Mutating an antibody Fv against a bacterial phosphohydrolase

The target is a bacterial phosphohydrolase, or possibly one domain of it. The site is largely made of loops, several rich in acidic residues, alongside hydrophobic strand residues and parts of helices. Nothing here is measured in a lab: structures and outcomes alike are computed predictions.

Target sequence: MADAALSISCGKHGSRVAAVVCCHHLANAGRPAGFVENSEDPSDLQAWCDTCEQVYLAQGGKTEEFRKFNNMTIVCDLCYIALKSHHSLR

Starting Fv: VH: EVQLVESGGGLVQPGGSLRLSCAASGFRVGKYEMSWVRQAPGKGLEWVSVIDKRGSTNYADSVKGRFTISRHNSKNTLYLQMNSLRAEDTAVYYCARHRLFKMVWGQGTTVTVSS VL: DIVMTQSPSFLSASVGDRVTITCRASQGIQWFQLAWYQQKPGKAPKLLIYAANFQLSGVPSRFSGSGSGTEFTLTISSLQPEDFATYYCQQVGNQERVTFGQGTKLEIK

In silico complex, binder last:
């Protein structure tokens, strides 16, 4: 059985592979928030900001409190790459 | 090709122990969240336990304190240690790999807890 | 935890019928968190639909999904003999915990 990636329609990039980021990556478009990647699989890209990372570490995992704070948000793979570049600045 | 093969099920008395194994191929167990899901005879699907990529674990309330999920990355194998087994733990146990939007399942191994 | 409730729990139908199964979540979920499975006796669950309406490759086109928020549906447009099975909805996301509906058993009339 093929392990097909989810395709989504991105207004800027058209039909692309889906990825996820935390809500803070979209809310902090001007100020870099950090970018902690949680997958090496190109069809399964996931990341969250440094603040989400601190909550994850403090909670000892993906607790209900972490999940609400992180509030996973779907983007296309090209938007993911752009967010990674922006949020990885010092 | 992604495959998950469960083993280690069998007949056990109440209060006994079993260790289930899940051999993975086509991916590395340490790179994904992995879980156990069970189904009692004639009943629905029930999530049992999960281990995330960083080794953080969680359990359903019904098994907390009795079951332990673990993995051995070099053997590419997921485990479920089941202690203090009860009749209500009788089920087919499935190993599953998580991706963001879907799971991949094994074929299951049957545990029967009976005196 | 998010409780997933299916309706009906049991459905009797004839080959050729259009069948709709509903899944309701106890709180709103995002469309990409919802999946549908088919399970035949003695077999592991088989994924049919994920991300509410994305049909897995190899799944017949008569299976379709829709919905958002708290209400999702699985529709079989023209029931075939091989479709008699139990169907489960599932929520999945960035949460470690997943939850399943109680199942809908679809039997031949």
């Amino acid at each position: 059985m093929a392990d097909a990636a989810l395709s989504i329609s991105c207004g800027k990039h058209g039909s692309r592979v889906a990825a996820v980021v935390c809500c803070h990556h979209l809310a902090n478009a001007g100020r870099p928030a950090g970018f902690v990647e949680n997958s090496e699989d190109p069809s399964d890209l996931q990341a969250w900001c440094d603040t989400c990372e601190q909550v994850y570490l403090a909670q000892g995992g993906k607790t209900e409190e972490f999940r609400k704070f992180n509030n996973m948000t779907i983007v296309c793979d090209l938007c993911y790459i752009a967010l990674k570049s922006h949020h990885s600045l010092r | 090709e992604v495959q998950l093969v469960e083993s280690g099920g069998g007949l056990v008395q109440p209060g006994g122990s079993l260790r289930l194994s899940c051999a993975a191929s086509g991916f590395r167990v340490g790179k994904y969240e992995m879980s156990w899901v069970r189904q009692a005879p004639g009943k629905g699907l029930e999530w049992v336990s999960v281990i995330d990529k960083r080794g953080s674990t969680n359990y359903a309330d019904s098994v907390k304190g009795r079951f332990t999920i673990s993995r051995h990355n070099s053997k590419n194998t997921l485990y479920l240690q089941m202690n203090s087994l009860r009749a209500e733990d009788t089920a087919v146990y499935y190993c599953a790999r998580h991706r963001l939007f879907k799971m991949v399942w094994g074929q299951g191994t049957t545990v029967t807890v009976s005196s | 935890d998010i409780v997933m409730t299916q309706s009906p729990s049991f459905l009797s139908a004839s080959v050729g019928d259009r069948v709709t199964i509903t899944c309701r979540a106890s709180q709103g979920i995002q469309w990409f968190q919802l999946a549908w499975y088919q399970q035949k006796p003695g077999k592991a669950p088989k994924l049919l639909i994920y991300a509410a309406n994305f049909q897995l490759s190899g799944v017949p086109s008569r299976f379709s999904g829709s919905g958002s928020g708290t209400e999702f549906t699985l529709t079989i447009s023209s029931l075939q003999p091989e479709d008699f099975a139990t169907y489960y909805c599932q929520q999945v996301g960035n949460q470690e915990r997943v939850t399943f509906g109680q199942g809908t058993k679809l039997e031949i009339k």

Numbering runs sequentially along each chain, without an antibody numbering scheme. Each mutant is compared with the reference, meaning the best design so far, which is initially the starting Fv.

1. Light-chain Y50T and Q95S are predicted to be tolerated, and the reference stays. Framework Tyr50 rests against target Leu6, which the smaller threonine only grazes. In CDR-L3, serine keeps the glutamine's contact with target Arg67. Neither large side chain appears essential.

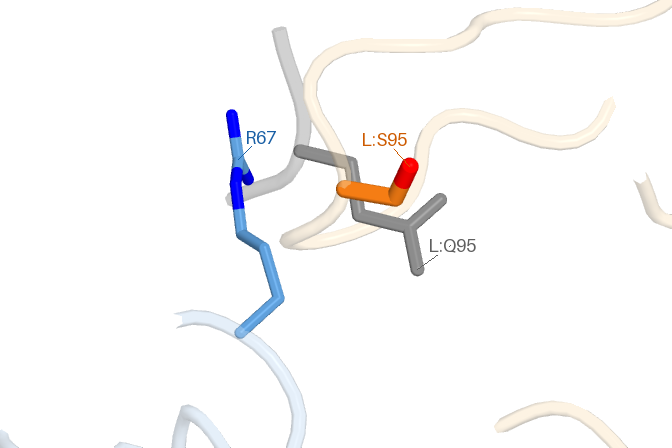
Light-chain Q95S beside target Arg67, with the old side chain gray, the new one orange and the target blue. In every panel, a dashed line is a polar contact in that particular model; the text follows the consensus of the predictions, so the two can differ.

2. With heavy-chain D52E and F101N plus light-chain F32S, the modelled interface holds level and nothing is kept. In CDR-H2, the longer glutamate preserves the hydrogen bond to target Tyr56 and reaches target Gly61 and Lys62. In CDR-H3, asparagine gives up the phenylalanine's hydrophobic contacts with target Leu6, Ala18, Val20 and Ile74, while the CDR-L1 serine keeps target Ile74 but loses Met72. Gains and losses may cancel.

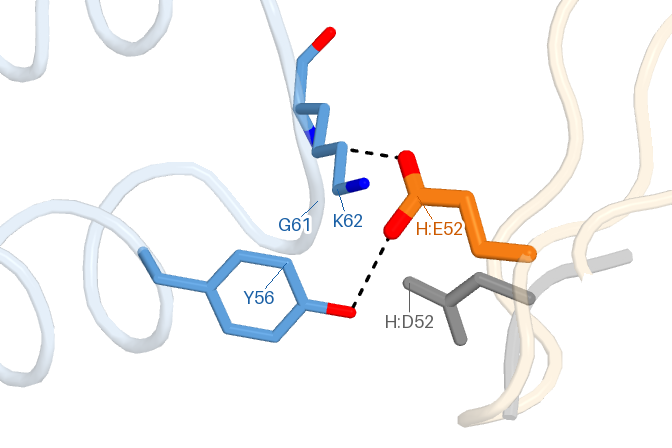
Heavy-chain D52E with target Tyr56, Gly61 and Lys62.

3. Heavy-chain S56R with F101L is predicted to be severely damaging. Arginine keeps the serine's hydrogen bond to the target Gly60 backbone, but leucine leaves the hydrophobic patch and the Fv shifts. Mutant 2 loses that patch without a net penalty, so its loss alone is an incomplete explanation.

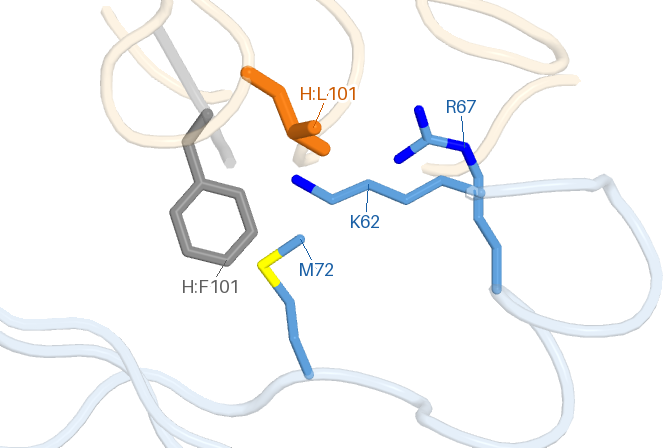
Heavy-chain F101L, with the reference overlaid on the mutant, near target Lys62, Arg67 and Met72.

4. Heavy-chain K53E and light-chain F32Y are predicted to be tolerated, leaving the reference unchanged. The CDR-H2 charge reversal trades a hydrogen bond to the target Asn38 backbone for a salt bridge with target Lys62, plausibly an even exchange. Tyrosine still covers target Ile74, though no longer Met72.

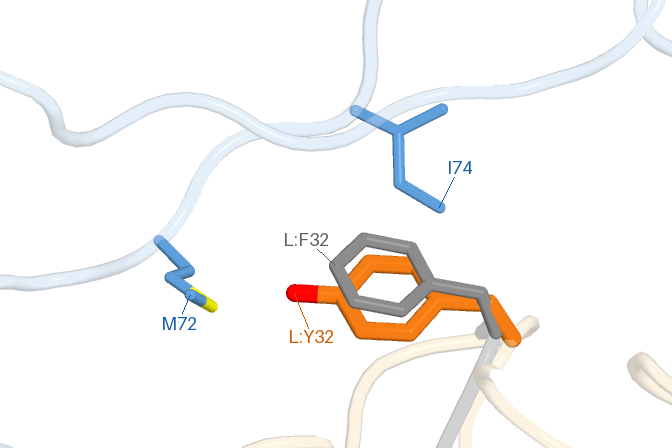
Light-chain F32Y with target Met72 and Ile74.

5. The mutant combining heavy-chain K53Y and R99I with light-chain Y50S is predicted to bind about as well, and is not kept. The CDR-H2 tyrosine hydrogen-bonds to target Asn38 and the Glu37 backbone, while serine barely reaches target Leu6. In CDR-H3, isoleucine forfeits the arginine's salt bridges with target Asp3 and Asp41 but lies against Ser43 and Asp44. Those bridges seem dispensable in this combination.

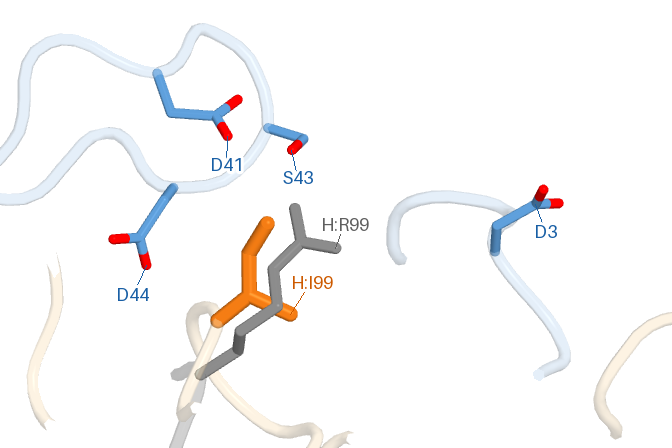
Heavy-chain R99I with target Asp3, Asp41, Ser43 and Asp44.

6. Heavy-chain R99N with light-chain N94V makes the modelled interface deteriorate. The new asparagine hydrogen-bonds to target Asp44 but cannot replace the salt bridges. In CDR-L3, valine gives up a hydrogen bond to target Asn70 and contact with Met72, meeting Thr63 instead. The Fv shifts, perhaps because it loses polar anchors on both chains.

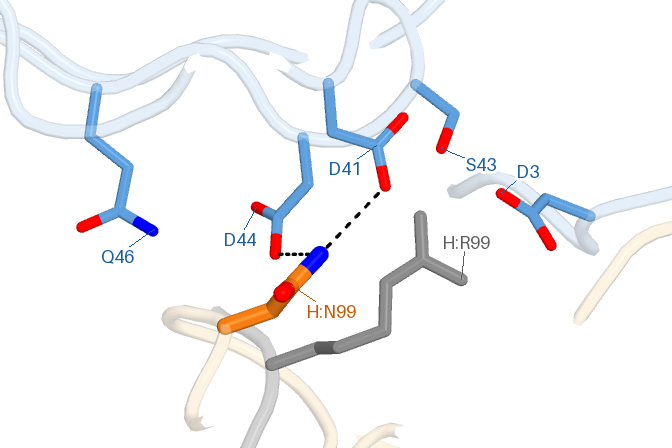
Heavy-chain R99N with target Asp3, Asp41, Ser43, Asp44 and Gln46.

7. Light-chain Q30K and W31F, both in CDR-L1, are predicted to be advantageous, and this mutant becomes the reference. Where glutamine only brushes the target, the longer lysine donates hydrogen bonds to target Asn71 and the Met72 backbone. Phenylalanine covers target Ile74 as tryptophan does. The new bonds are a plausible cause, although neither mutation is tested alone and heavy-chain Lys53 also gains a salt bridge with target Asp44.

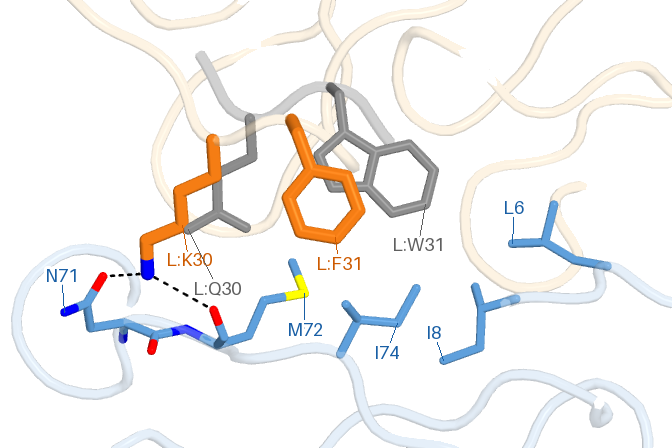
Light-chain Q30K and W31F with target Leu6, Ile8, Asn71, Met72 and Ile74.

8. With heavy-chain K53Q and light-chain F32N, the Fv is predicted to bind worse. Glutamine still bonds to the target Asn38 backbone and adds a bond to Lys62, but loses the Asp44 salt bridge. Asparagine lets go of target Met72 and Ile74. The tolerated serine and tyrosine at this light-chain position both keep Ile74, suggesting that this contact matters.

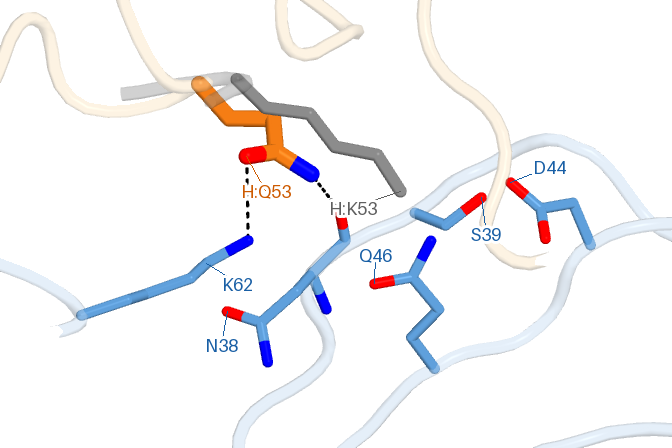
Heavy-chain K53Q with target Asn38, Ser39, Asp44, Gln46 and Lys62.

9. Under heavy-chain D52L with light-chain S57K and E96S, the modelled interface deteriorates sharply. Leucine cannot accept the aspartate's hydrogen bond from target Tyr56, and the Fv moves. Both light-chain positions make only glancing contacts before and after, so the lost bond is the likeliest cause.

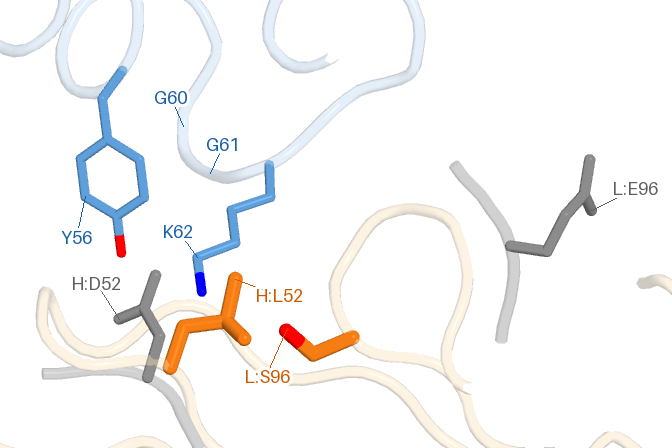
Heavy-chain D52L and light-chain E96S, with the reference overlaid on the mutant, near target Tyr56, Gly60, Gly61 and Lys62.

10. Heavy-chain R99L with light-chain F31L is predicted to be highly damaging. The heavy-chain leucine loses the bridges to target Asp3 and Asp41 and hardly meets Asp44, unlike the isoleucine of mutant 5. The light-chain leucine loses target Ile74. Poor packing in both places may explain the drop.

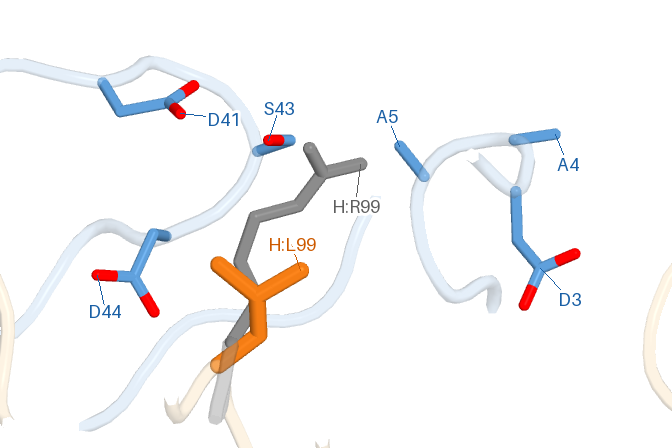
Heavy-chain R99L with target Asp3, Ala4, Ala5, Asp41, Ser43 and Asp44.

11. Combining heavy-chain R99N with light-chain K30H gives an Fv predicted to bind much worse. Asparagine again swaps the salt bridges for a hydrogen bond to target Asp44, and again the Fv shifts. Histidine, shorter and usually uncharged, loses the lysine's bonds to target Asn71 and Met72, which may compound the damage.

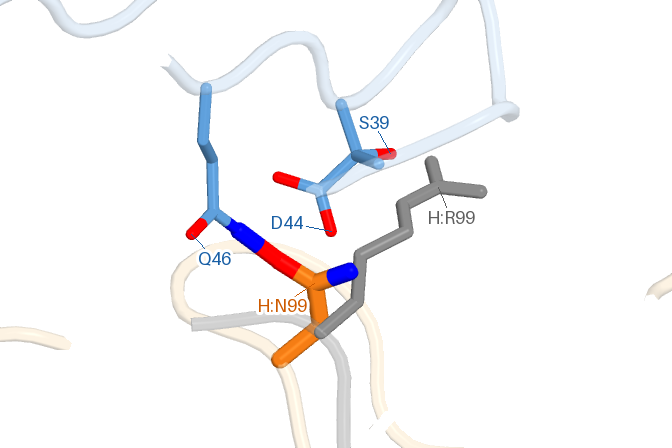
Heavy-chain R99N, with the reference overlaid on the mutant, near target Ser39, Asp44 and Gln46.

12. Heavy-chain R54G with light-chain Y50E is predicted to be severely damaging. In the reference, this CDR-H2 arginine bridges to target Glu53, hydrogen-bonds to Asn38 and lies against Tyr56. Glycine removes that side chain, while glutamate brings a charge to the position facing hydrophobic target Leu6. The mutant has no reliably modelled placement, so its contacts cannot be read.

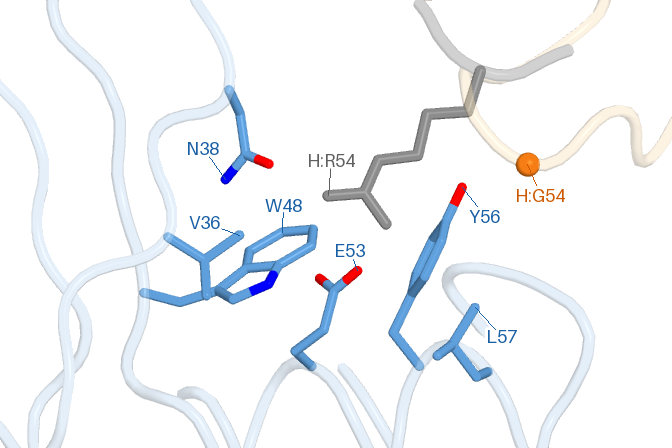
Heavy-chain R54G with target Val36, Asn38, Trp48, Glu53, Tyr56 and Leu57.

13. With heavy-chain R54G and light-chain G93R, the modelled interface deteriorates greatly. The CDR-L3 glycine only skims target Met72 in the reference, and the mutant's placement is again too uncertain to interpret. R54G is common to mutants 12 and 13, which points to the missing heavy-chain arginine without clearing either partner mutation.

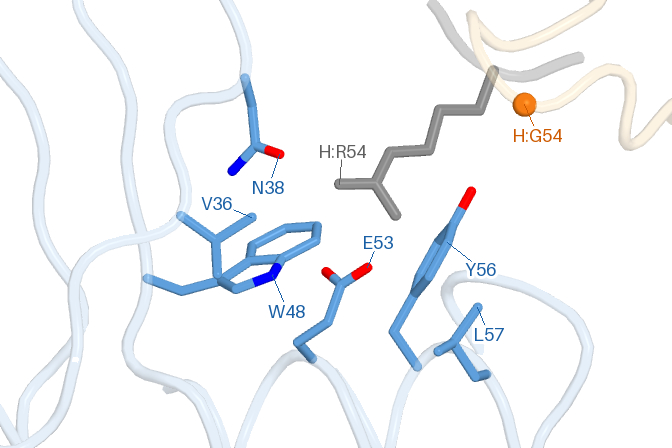
Heavy-chain R54G amid target Val36, Asn38, Trp48, Glu53, Tyr56 and Leu57.

14. Heavy-chain R99T and light-chain F54H are predicted to be tolerated, and the reference stays. Threonine loses the salt bridges but sits against target Asp44, while the CDR-L2 histidine meets target Leu6 in place of a faint Ser7 contact. Threonine and isoleucine both branch at the beta carbon, unlike asparagine and leucine. That shape may suit this CDR-H3 position, though partner mutations blur the comparison.

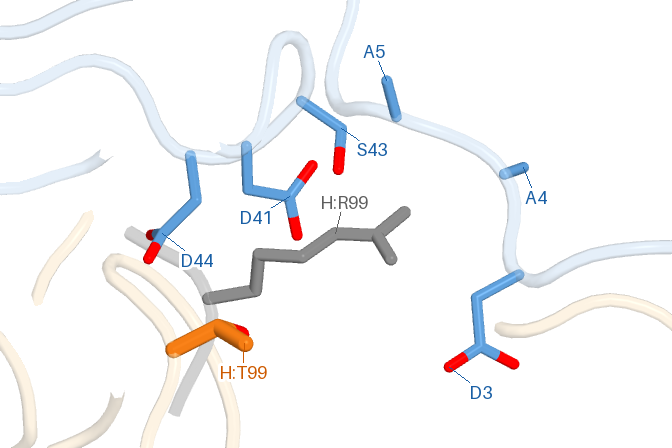
Heavy-chain R99T with target Asp3, Ala4, Ala5, Asp41, Ser43 and Asp44.

15. With heavy-chain D52E and S56Y, the modelled interface improves, giving a new reference. Glutamate keeps the bond to target Tyr56, contacts Gly61 and bonds to the Lys62 backbone. The new tyrosine lies against target Tyr56, Gly60 and Gly61, which serine only grazes. Glycines leave backbone exposed, a good surface for a flat ring. D52E also appears in the neutral mutant 2, but with different partners, so the credit cannot be divided.

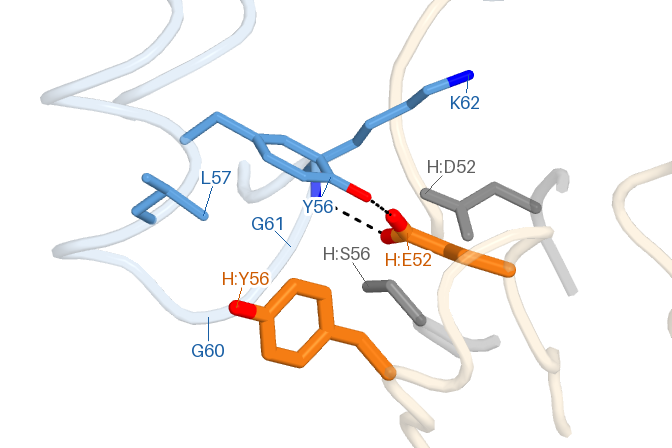
Heavy-chain S56Y and D52E with target Tyr56, Leu57, Gly60, Gly61 and Lys62.

16. The heavy-chain R54W and K102M mutant is predicted to bind far worse. Tryptophan rests on target Tyr56 and Leu57 but loses the Glu53 salt bridge and Asn38 hydrogen bond. In CDR-H3, methionine makes closer contact with target Ala4 than lysine does, but removes a positive charge near acidic loops. Taken with the glycine mutants, this suggests that bulk cannot replace the polar contacts of heavy-chain Arg54.

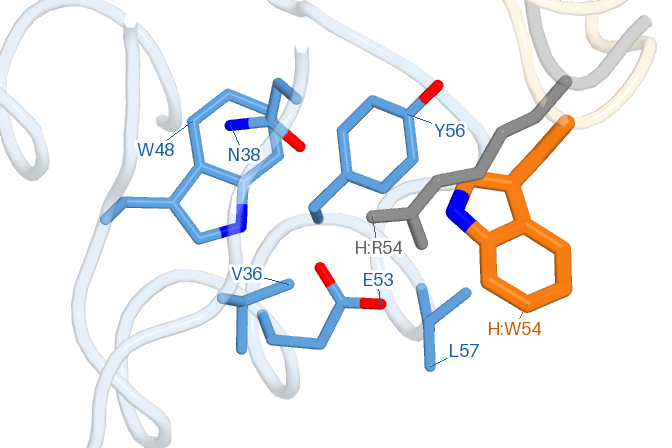
Heavy-chain R54W with target Val36, Asn38, Trp48, Glu53, Tyr56 and Leu57.

17. Heavy-chain E33D with light-chain F54T and N94D is predicted to be advantageous, and all three are kept. The CDR-H1 aspartate retains the salt bridge with target Lys62, threonine stays on target Leu6, and the CDR-L3 aspartate keeps target Met72 while losing Arg67. Elsewhere, heavy-chain Arg99 gains a bridge to target Asp44, and heavy-chain Arg54 loses its bond to target Asn38. These contacts do not clearly explain the gain.

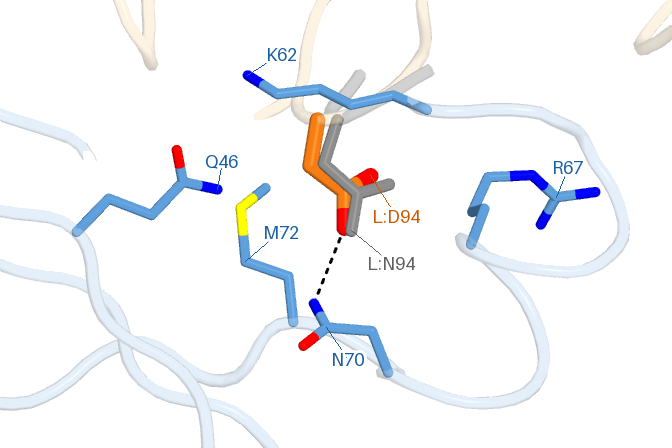
Light-chain N94D with target Gln46, Lys62, Arg67, Asn70 and Met72.

Mutant 17 is the best design overall, with a confidently modelled interface that is predicted to be far better than the starting one. It carries heavy-chain E33D, D52E and S56Y, and light-chain Q30K, W31F, F54T and N94D.

Final Fv: VH: EVQLVESGGGLVQPGGSLRLSCAASGFRVGKYDMSWVRQAPGKGLEWVSVIEKRGYTNYADSVKGRFTISRHNSKNTLYLQMNSLRAEDTAVYYCARHRLFKMVWGQGTTVTVSS VL: DIVMTQSPSFLSASVGDRVTITCRASQGIKFFQLAWYQQKPGKAPKLLIYAANTQLSGVPSRFSGSGSGTEFTLTISSLQPEDFATYYCQQVGDQERVTFGQGTKLEIK

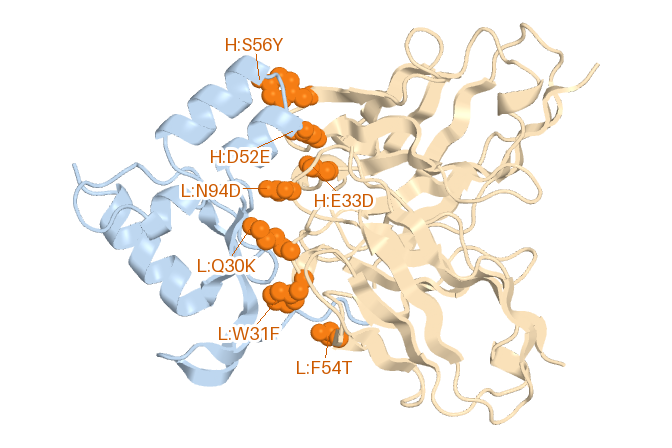
The final complex, with the target pale blue, the Fv pale orange and side chains that differ from the start as orange spheres.

Against this target, the predictions favor a CDR-H2 that surrounds target Tyr56. This means heavy-chain Arg54 pairing with target Glu53, heavy-chain Glu52 accepting a hydrogen bond from the tyrosine, and heavy-chain Tyr56 covering target Gly60 and Gly61. Nearby, an acidic heavy-chain residue 33 meets target Lys62.

They also favor light-chain Lys30 donating hydrogen bonds to target Asn71 and Met72, with light-chain Phe31 and Phe32 on Ile74. Heavy-chain Leu100 and Phe101 cover the hydrophobic surface around target Val20, although the phenylalanine is replaceable in one combination. Heavy-chain Arg99 complements target Asp3, Asp41 and Asp44, with isoleucine or threonine tolerated in the combinations tried. Light-chain positions 50, 54 and 95 accept smaller polar residues.

Since every mutant carries several mutations, the warnings are inferences. The predictions disfavor glycine or tryptophan at heavy-chain 54, leucine at heavy-chain 52, asparagine or leucine at heavy-chain 99, and CDR-L1 mutations that lose hold of target Asn71 or pull a side chain off Ile74.